# Fitting a nanobody to a cupin domain

The surface this nanobody covered on its target, a Cupin type-2 domain-containing protein, was built around a set of beta strands bearing both hydrophobic side chains and arginines. An acidic helix and a glutamate-rich loop bordered the site. All structures and effects described here came from comparing computer predictions, and none was measured.

Target sequence: MPVYKNRETQRVEKVNGGEGFMIRDRLLSEEKIAEVGGKCTYISQITVEPASSLGIHKHEGECELYFVTSGKALYTENDVEYEVVPGDAMLCESGSTHGIKNASDTEPLTFVAVIMQDPE

Starting nanobody: QVQLVESGGGLVQAGGSLKVSCAASGRTLGSLVFAWFRQAPGKEREFVSGISGSGDTYYADSVKGRFTISRDNTKNTVSLQMDSLKPEDTAVYYCAAVFDPYNVGTRPSDYFYWGQGTQVTVSS

Predicted complex (target, then binder):
């Protein structure tokens, strides 16, 4: 069946040295990514709980795209902070650092995260 | 996609040192998390050490201060330096990996790619 329903999620605390919790919903399993992903090595829907954040981290040999689907956030890349809202996309390229903080104490932040390997 | 090959196992006396290595196939993989697990006869695989794509290191309490995990990006290898070895460290050591930008898991089910293992035997 080509529609992936009822995926298992994982609640993770203090991701990359951040605060609070996020919920990870892998849109494609590790098995499916290995089968069809090509340069895409990771694709998930992430829910960052109120007052929570994903800590600053660096990408090497890969880039990571965030696409915000609901809520509002403070996105940091290379020590510069941006306010982001649903519909915004952010690409952290290889060699850069980034992180994202839920800007709300009461509402969840959701976004899609995609990681792609650098060209060979 | 990713193949893992361990090496460096062997026989060593208690108090000695040994280094096991894991060669990963392919390219530099920044979000690839590596871990070492071990399995003694009759026991479940247990987490030994892990290293994130960003280089953060994690250790089981039983090996903290004695084992050091490291990563060599130029050789695409992950190594575990094991010092002050004890007979209870005797096990097959497995290299494991998964693409995970957010978490270094401590359960075997958190990892997708596995090597075949290398035997480490510590004699008393």

Residues are numbered sequentially along each chain, not by an antibody scheme. The nanobody's third binding loop, CDR3, lay across the strands and reached the helix, while CDR1 met the target's Glu60 and Glu62. Each variant was made from the best design so far, called the baseline, and compared with it.

## CDR3 and the target's strands

Phe99Arg, in CDR3, was predicted to weaken binding. Phe99 had rested against target Thr41 while its backbone hydrogen-bonded to target Arg26. The variant could not be placed reliably, so its contacts were unknown, but a positive charge so near Arg26 may have been repelled.

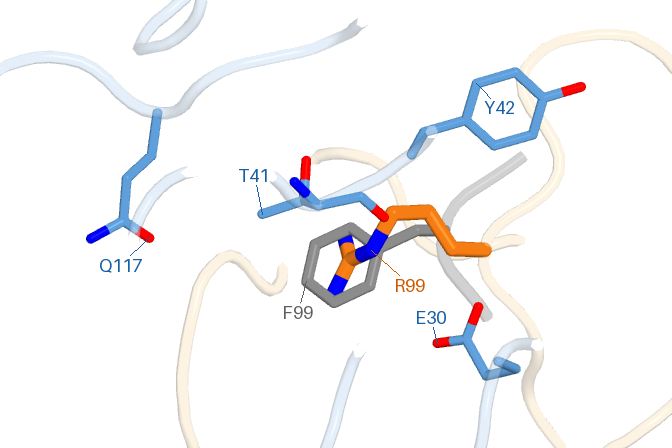
Phe99Arg near target Glu30, Thr41 and Tyr42, with the old side chain in gray, the new one in orange and target residues in blue. Each close-up shows one of several predicted models, with close polar atoms joined by dashes; the text counts only contacts that most of the models share.

Gly30Leu + Tyr102Asn + Asp110Gly was predicted to bind far more weakly. In CDR1, Gly30 had shared a backbone hydrogen bond with target Glu60. In CDR3, Tyr102 had filled a pocket lined by target Val15, Met22, Tyr42, Ile46 and Leu54 and hydrogen-bonded to Glu64, whereas Asp110 had only grazed target Gln10. With no dependable structure for the combination, the loss could not be assigned to any one substitution.

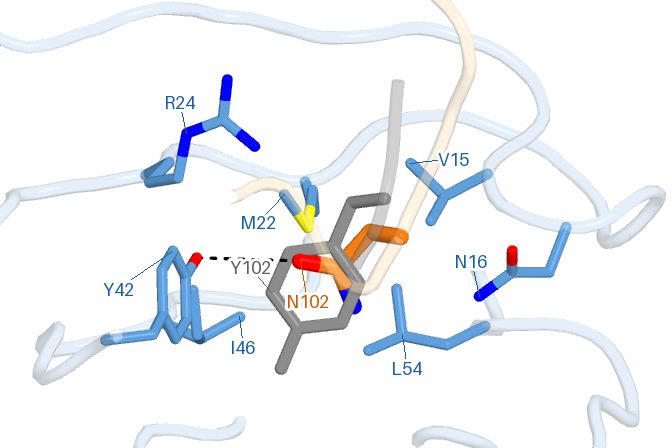
Tyr102Asn among target Val15, Met22, Tyr42, Ile46 and Leu54.

Asn103Phe was predicted to bind more tightly and became the baseline. At this CDR3 position, asparagine had leaned only on target Val12, but phenylalanine also reached the target's Gln10 and Arg24. A broad, flat ring can cover both a valine and the long flank of an arginine, which probably helped. Elsewhere, binder Ser54 and Tyr102 gained hydrogen bonds to target Asn16 and Tyr66, respectively, and binder Arg107 paired with target Glu8, although binder Leu29 drew away from target Gln117.

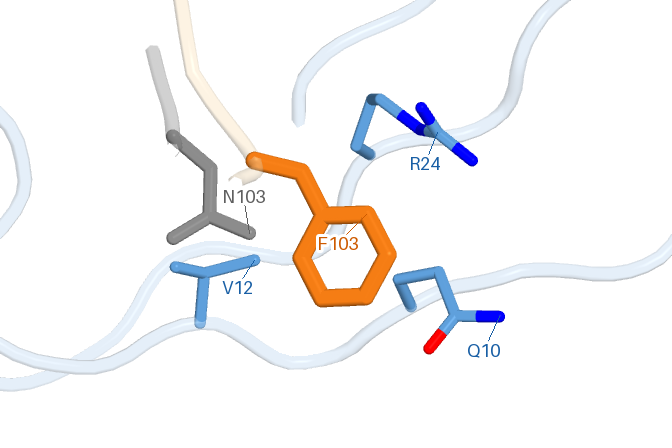
Asn103Phe beside target Gln10, Val12 and Arg24.

With Phe99Leu, the nanobody was predicted to bind more weakly. Leucine kept the backbone hydrogen bond to target Arg26 but lost the packing against Thr41, and binder Tyr102 and Phe112 lost contact with target Ile46 and Ala34. Hydrophobicity alone seemed insufficient here, perhaps because a branched side chain lacks the reach of a ring.

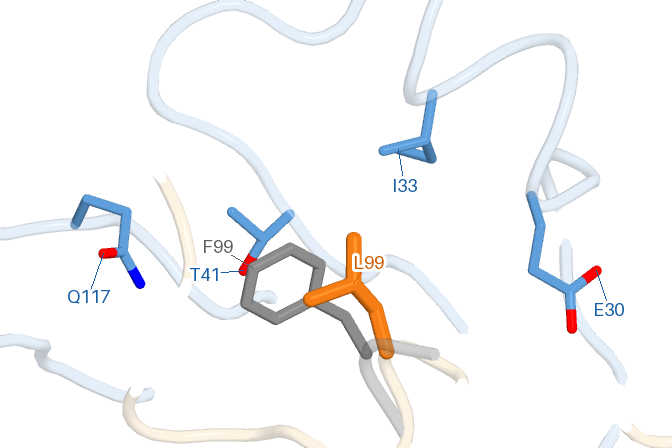
Phe99Leu near target Glu30, Ile33, Thr41 and Gln117.

Phe103Leu left predicted binding about the same, so Phe103 stayed. Leucine lay against target Arg24 but gave up Gln10 and Val12. Covering the arginine may have been the useful part of the ring's job, or gains elsewhere, including the return of binder Leu29 to target Gln117, may have compensated.

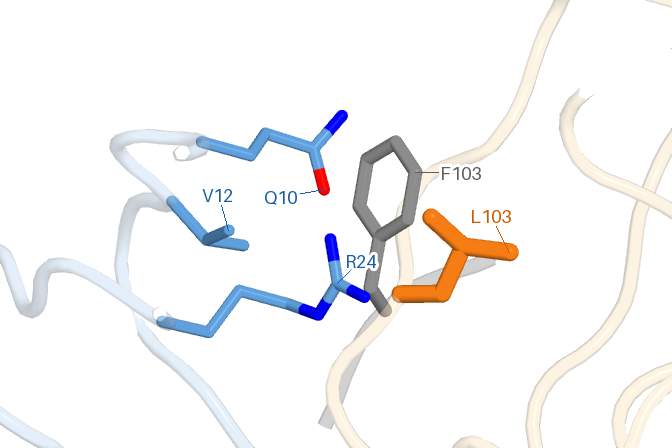
Phe103Leu beside target Gln10, Val12 and Arg24.

## The arginine pair and the acidic edge

Asp100Glu made no appreciable difference to predicted binding and was not adopted. This CDR3 aspartate had formed salt bridges with target Arg24 and Arg26. Glutamate preserved them while losing the packing against target Arg24 and Tyr42, suggesting that charge mattered more than exact length.

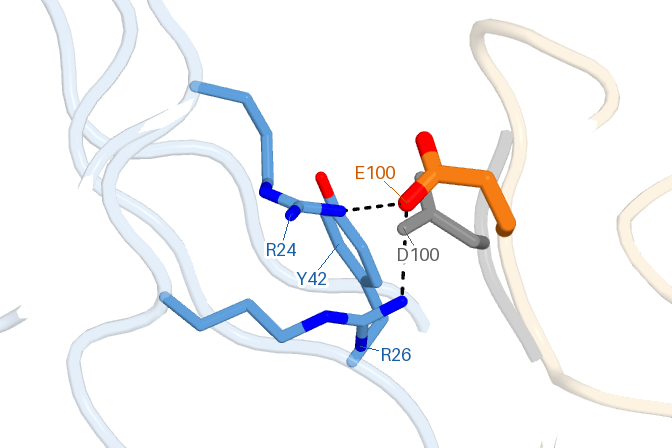
Asp100Glu facing target Arg24, Arg26 and Tyr42.

The CDR1 pair Leu29Ile + Ser31Lys was predicted to weaken binding greatly. Leu29 had brushed target Glu60 and Glu62, and isoleucine found no lasting partner. Ser31 had hydrogen-bonded to Glu62 through its backbone and side chain, an arrangement that lysine replaced with packing and a salt bridge. Contacts in the other loops slipped too, including binder Phe103 against target Arg24. Neither substitution was tested alone, but a new pairing of opposite charges clearly did not guarantee a better prediction.

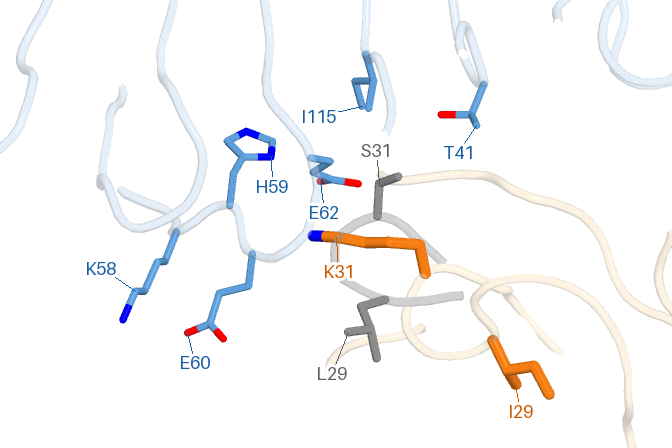
Leu29Ile + Ser31Lys near target Lys58, His59, Glu60 and Glu62.

Arg27Gln + Asp100Ile was also predicted to bind much more weakly, and its position on the target was uncertain. Arg27, in CDR1, had touched target Gln117, while Asp100 had engaged the target's Arg24 and Arg26. Isoleucine cannot balance those positive charges, a plausible cause of the loss, though Arg27Gln could have contributed.

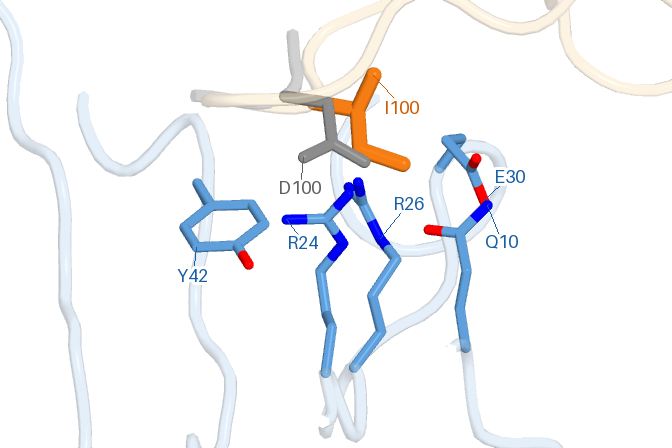
Asp100Ile near target Arg24, Arg26 and Tyr42.

## The pocket and its rim

Tyr102Gln was predicted to weaken binding. Glutamine still touched target Val15, Met22 and Tyr42, but no longer Ile46 or Leu54, and its hydrogen bonds went to target Arg24 and Tyr42 in place of Glu64 and Tyr66. The new polar contacts apparently did not repay the cost of holding a flexible amide in a largely hydrophobic pocket.

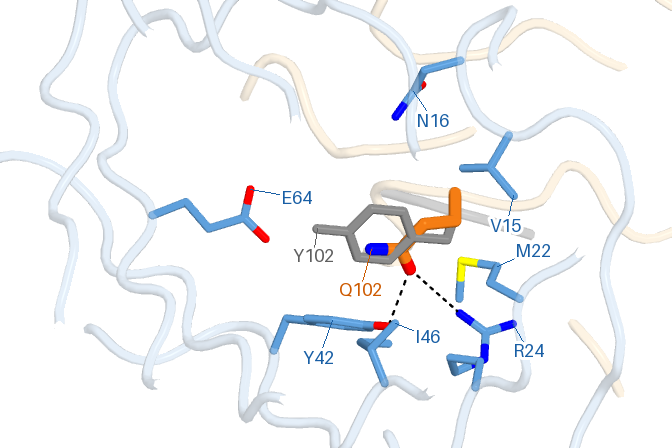
Tyr102Gln among target Val15, Met22, Arg24, Tyr42 and Glu64.

For Tyr102Leu, predicted binding was essentially unchanged, and the baseline kept tyrosine. Leucine nestled against target Val15, Met22, Arg24 and Leu54 without any of tyrosine's hydrogen bonds, so neither the ring nor its hydroxyl appeared essential. The leucine and glutamine variants lost the same contacts elsewhere, which suggested that nonpolar character separated them, although the leucine variant also gained a hydrogen bond from binder Asp110 to target Gln10.

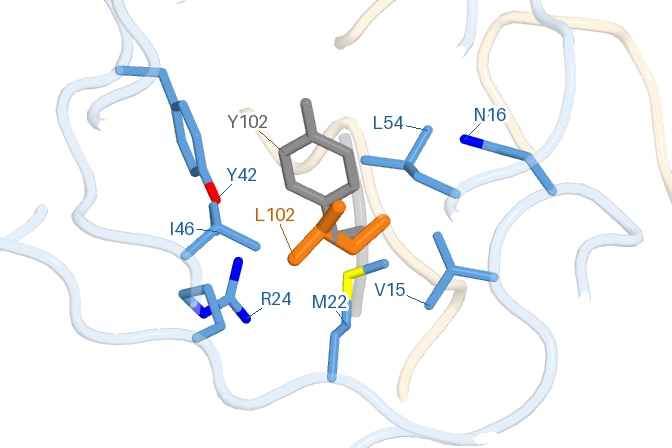
Tyr102Leu among target Val15, Met22, Arg24 and Leu54.

Arg27Lys + Pro101Val + Tyr102Arg was predicted to bind far more weakly. Arg27 had lain against target Gln117, Pro101 against target Tyr42 and Ile115, and Tyr102 in the pocket. No trustworthy arrangement emerged for the variant. Removing proline may have loosened CDR3, and arginine may have been too long or too charged for the pocket, but these effects could not be separated.

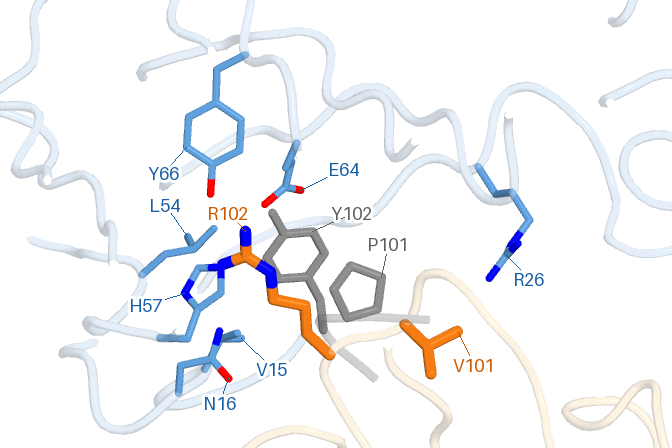
Pro101Val + Tyr102Arg, with the variant laid onto the baseline's pose, near target Val15, Leu54, His57, Glu64 and Tyr66.

Together, Ser31Lys + Ser54Lys + Asp56Ile were predicted to weaken binding sharply. Ser31 had hydrogen-bonded to target Glu62. In CDR2, Ser54 had done so to target Asn16, and Asp56 had skimmed target Asn16 and Gly17. Long lysines may not have fitted where small serines approached the target, though the modelled complex was too uncertain to tell. Ser31Lys had now appeared in two large losses, each time with other substitutions.

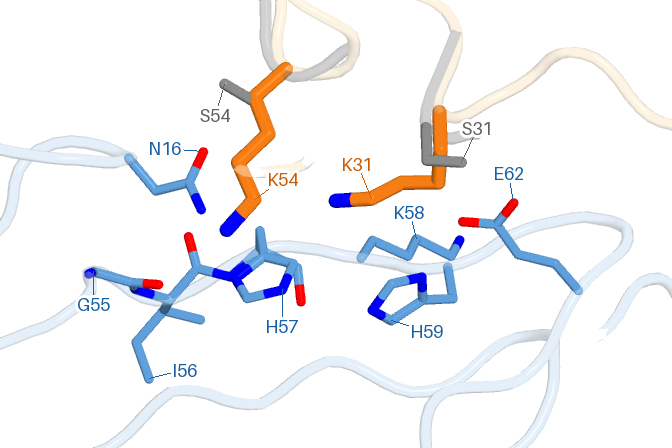
Ser31Lys + Ser54Lys, with the variant laid onto the baseline's pose, near target Asn16, Lys58, His59 and Glu62.

## From the arginines to the helix

Asp100Leu was predicted to bind much more weakly, with no convincing placement on the target. Leucine resembles aspartate in shape but cannot form its salt bridges to target Arg24 and Arg26. Set beside the harmless change to glutamate, this single substitution gave the clearest evidence that the position needed a negative charge.

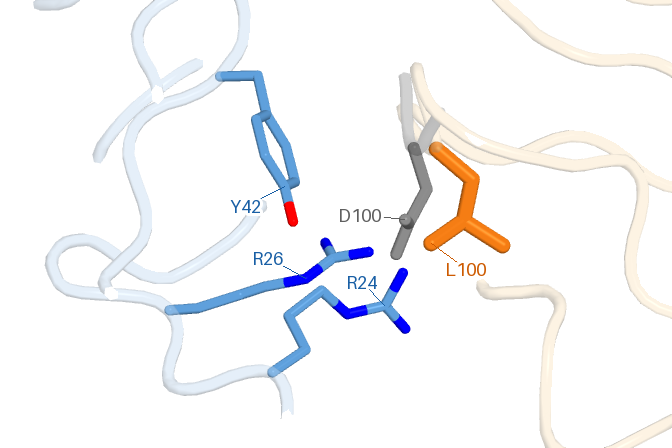
Asp100Leu facing target Arg24, Arg26 and Tyr42.

Asp100Leu + Phe103Leu was likewise predicted to weaken binding severely and left the complex unresolved. Both original side chains had contacted target Arg24. Since Phe103Leu alone had been tolerated and Asp100Leu alone had not, the missing acid was the likely cause.

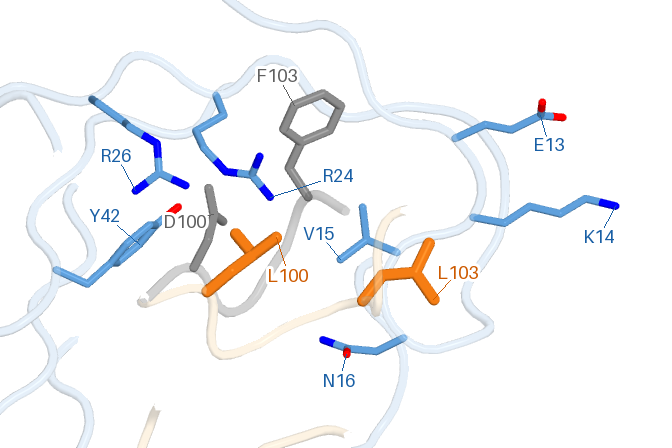
Asp100Leu + Phe103Leu near target Val15, Arg24, Arg26 and Tyr42.

Tyr58Glu + Phe99His + Asp100Glu was predicted to strengthen binding, and all three substitutions joined Phe103 in the baseline. Histidine kept phenylalanine's contacts with target Arg26 and Thr41, then added packing and hydrogen bonds to Glu30 on the target's helix. Binder Tyr113 also settled against that glutamate. Glu100 maintained the salt bridges, while position 58, in CDR2, had no consistent target contact before or after. A ring able to hydrogen-bond was an attractive explanation, especially as Asp100Glu alone had been neutral, but histidine's contribution was not isolated.

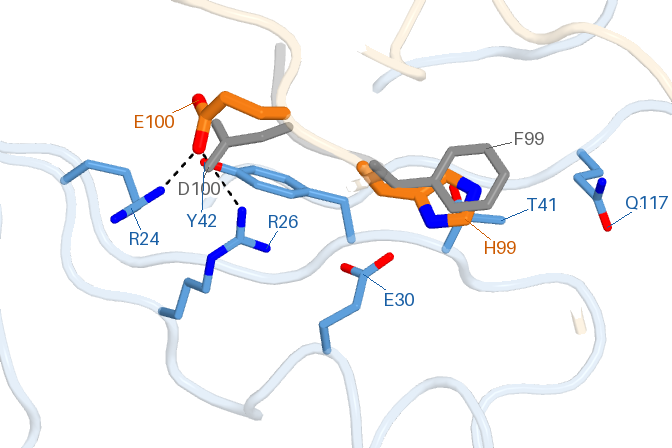
Phe99His + Asp100Glu beside target Arg24, Arg26, Glu30 and Thr41.

## CDR1, CDR3 and the target's loops

Leu29Phe + His99Phe + Arg107Asp was predicted to bind about as tightly as the baseline and was set aside. Phe29 sat against target Gly61 and Gln117, which leucine had only brushed. In CDR3, restoring Phe99 removed that position's contacts with target Glu30, and Asp107 lost the hydrogen bond that arginine had made to target Gln10. Gains in CDR1 may have offset losses in CDR3.

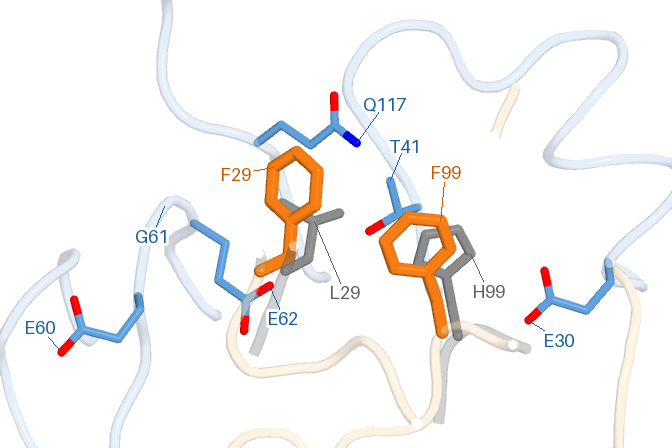
Leu29Phe + His99Phe near target Glu30, Thr41, Gly61 and Gln117.

Ser31Gly had little effect on predicted binding, and serine was retained. Glycine lost the hydrogen bonds to target Glu62 and kept only a glancing contact. Nearby, binder Thr28 gained packing against target Thr41, and binder Arg27 lost a salt bridge to target Glu120. Serine's hydrogen bonds therefore seemed dispensable, and any harm done by lysine earlier more likely came from its bulk or charge.

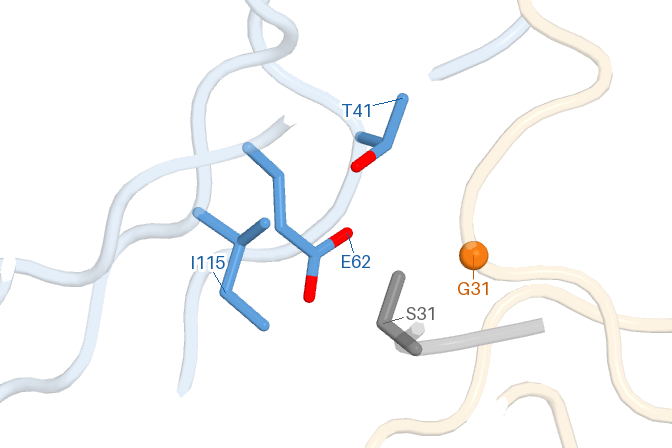
Ser31Gly near target Thr41, Glu62 and Ile115.

Gly30Ser + Tyr102Asn was predicted to bind far more tightly and became the baseline. Gly30 had by then been making only faint contact with target Glu60 and Glu62. Serine pressed against target His59 and Glu60 and hydrogen-bonded to the Glu60 backbone and to Glu62. Asn102 kept target Val15 and Met22 and gained a hydrogen bond to Asn16, giving up Tyr42, Ile46, Leu54 and Glu64. Binder Phe103 also reached target Met22, and binder Arg27 bonded to the backbone of target Pro119.

The same Tyr102Asn had accompanied a large predicted loss when combined with Gly30Leu + Asp110Gly in the starting design. A small polar residue at position 30 may have suited the acidic loop much better than leucine, but the backgrounds differed, and neither new substitution could take the credit alone.

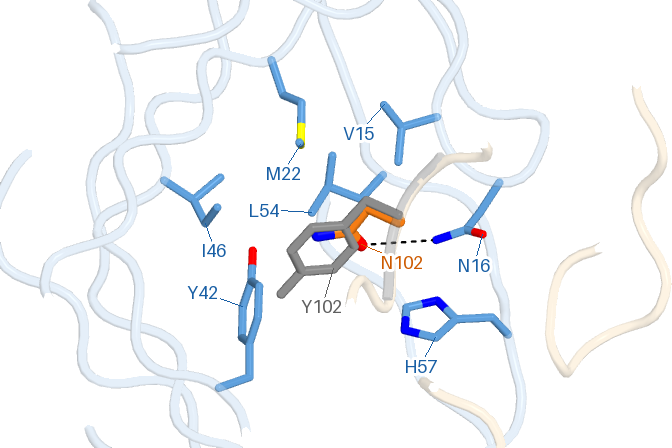
Tyr102Asn among target Val15, Asn16, Met22 and Tyr42.

## The whole interface

The best design carried Gly30Ser + Tyr58Glu + Phe99His + Asp100Glu + Tyr102Asn + Asn103Phe. It was predicted to bind far more tightly than the starting nanobody, and its interface was modelled with confidence.

Final nanobody: QVQLVESGGGLVQAGGSLKVSCAASGRTLSSLVFAWFRQAPGKEREFVSGISGSGDTEYADSVKGRFTISRDNTKNTVSLQMDSLKPEDTAVYYCAAVHEPNFVGTRPSDYFYWGQGTQVTVSS

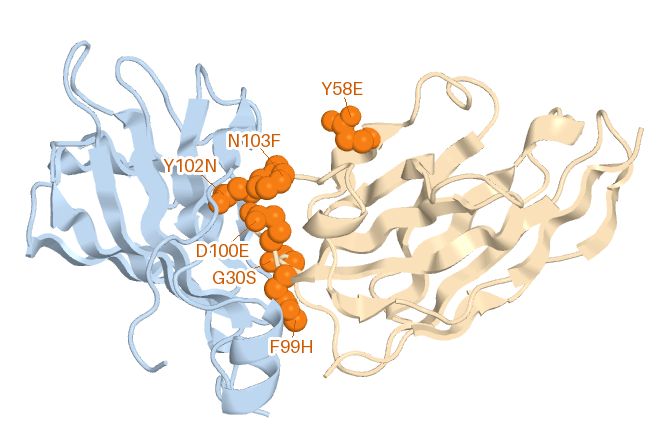
The final complex, with the target in pale blue, the nanobody in pale orange and side chains that differ from the start as orange spheres.

The predictions most clearly favored an acid at binder position 100, either aspartate or glutamate, facing target Arg24 and Arg26. Around it, they favored a ring at 99, where histidine could also engage target Glu30, and a sizeable hydrophobic residue at 103 to cover target Arg24. Binder position 102 depended on context: tyrosine and leucine performed alike, and asparagine featured in the best design alongside Ser30. In CDR1, small residues were favored against the target's acidic edge, with serine at 30 and serine or glycine at 31.

The predictions argued against a hydrophobic residue at binder position 100, arginine or leucine at 99, and glutamine at 102. Leucine at 30, lysine at 31 or 54, valine at 101 and arginine at 102 also merited caution, although each was seen only in combination with other substitutions.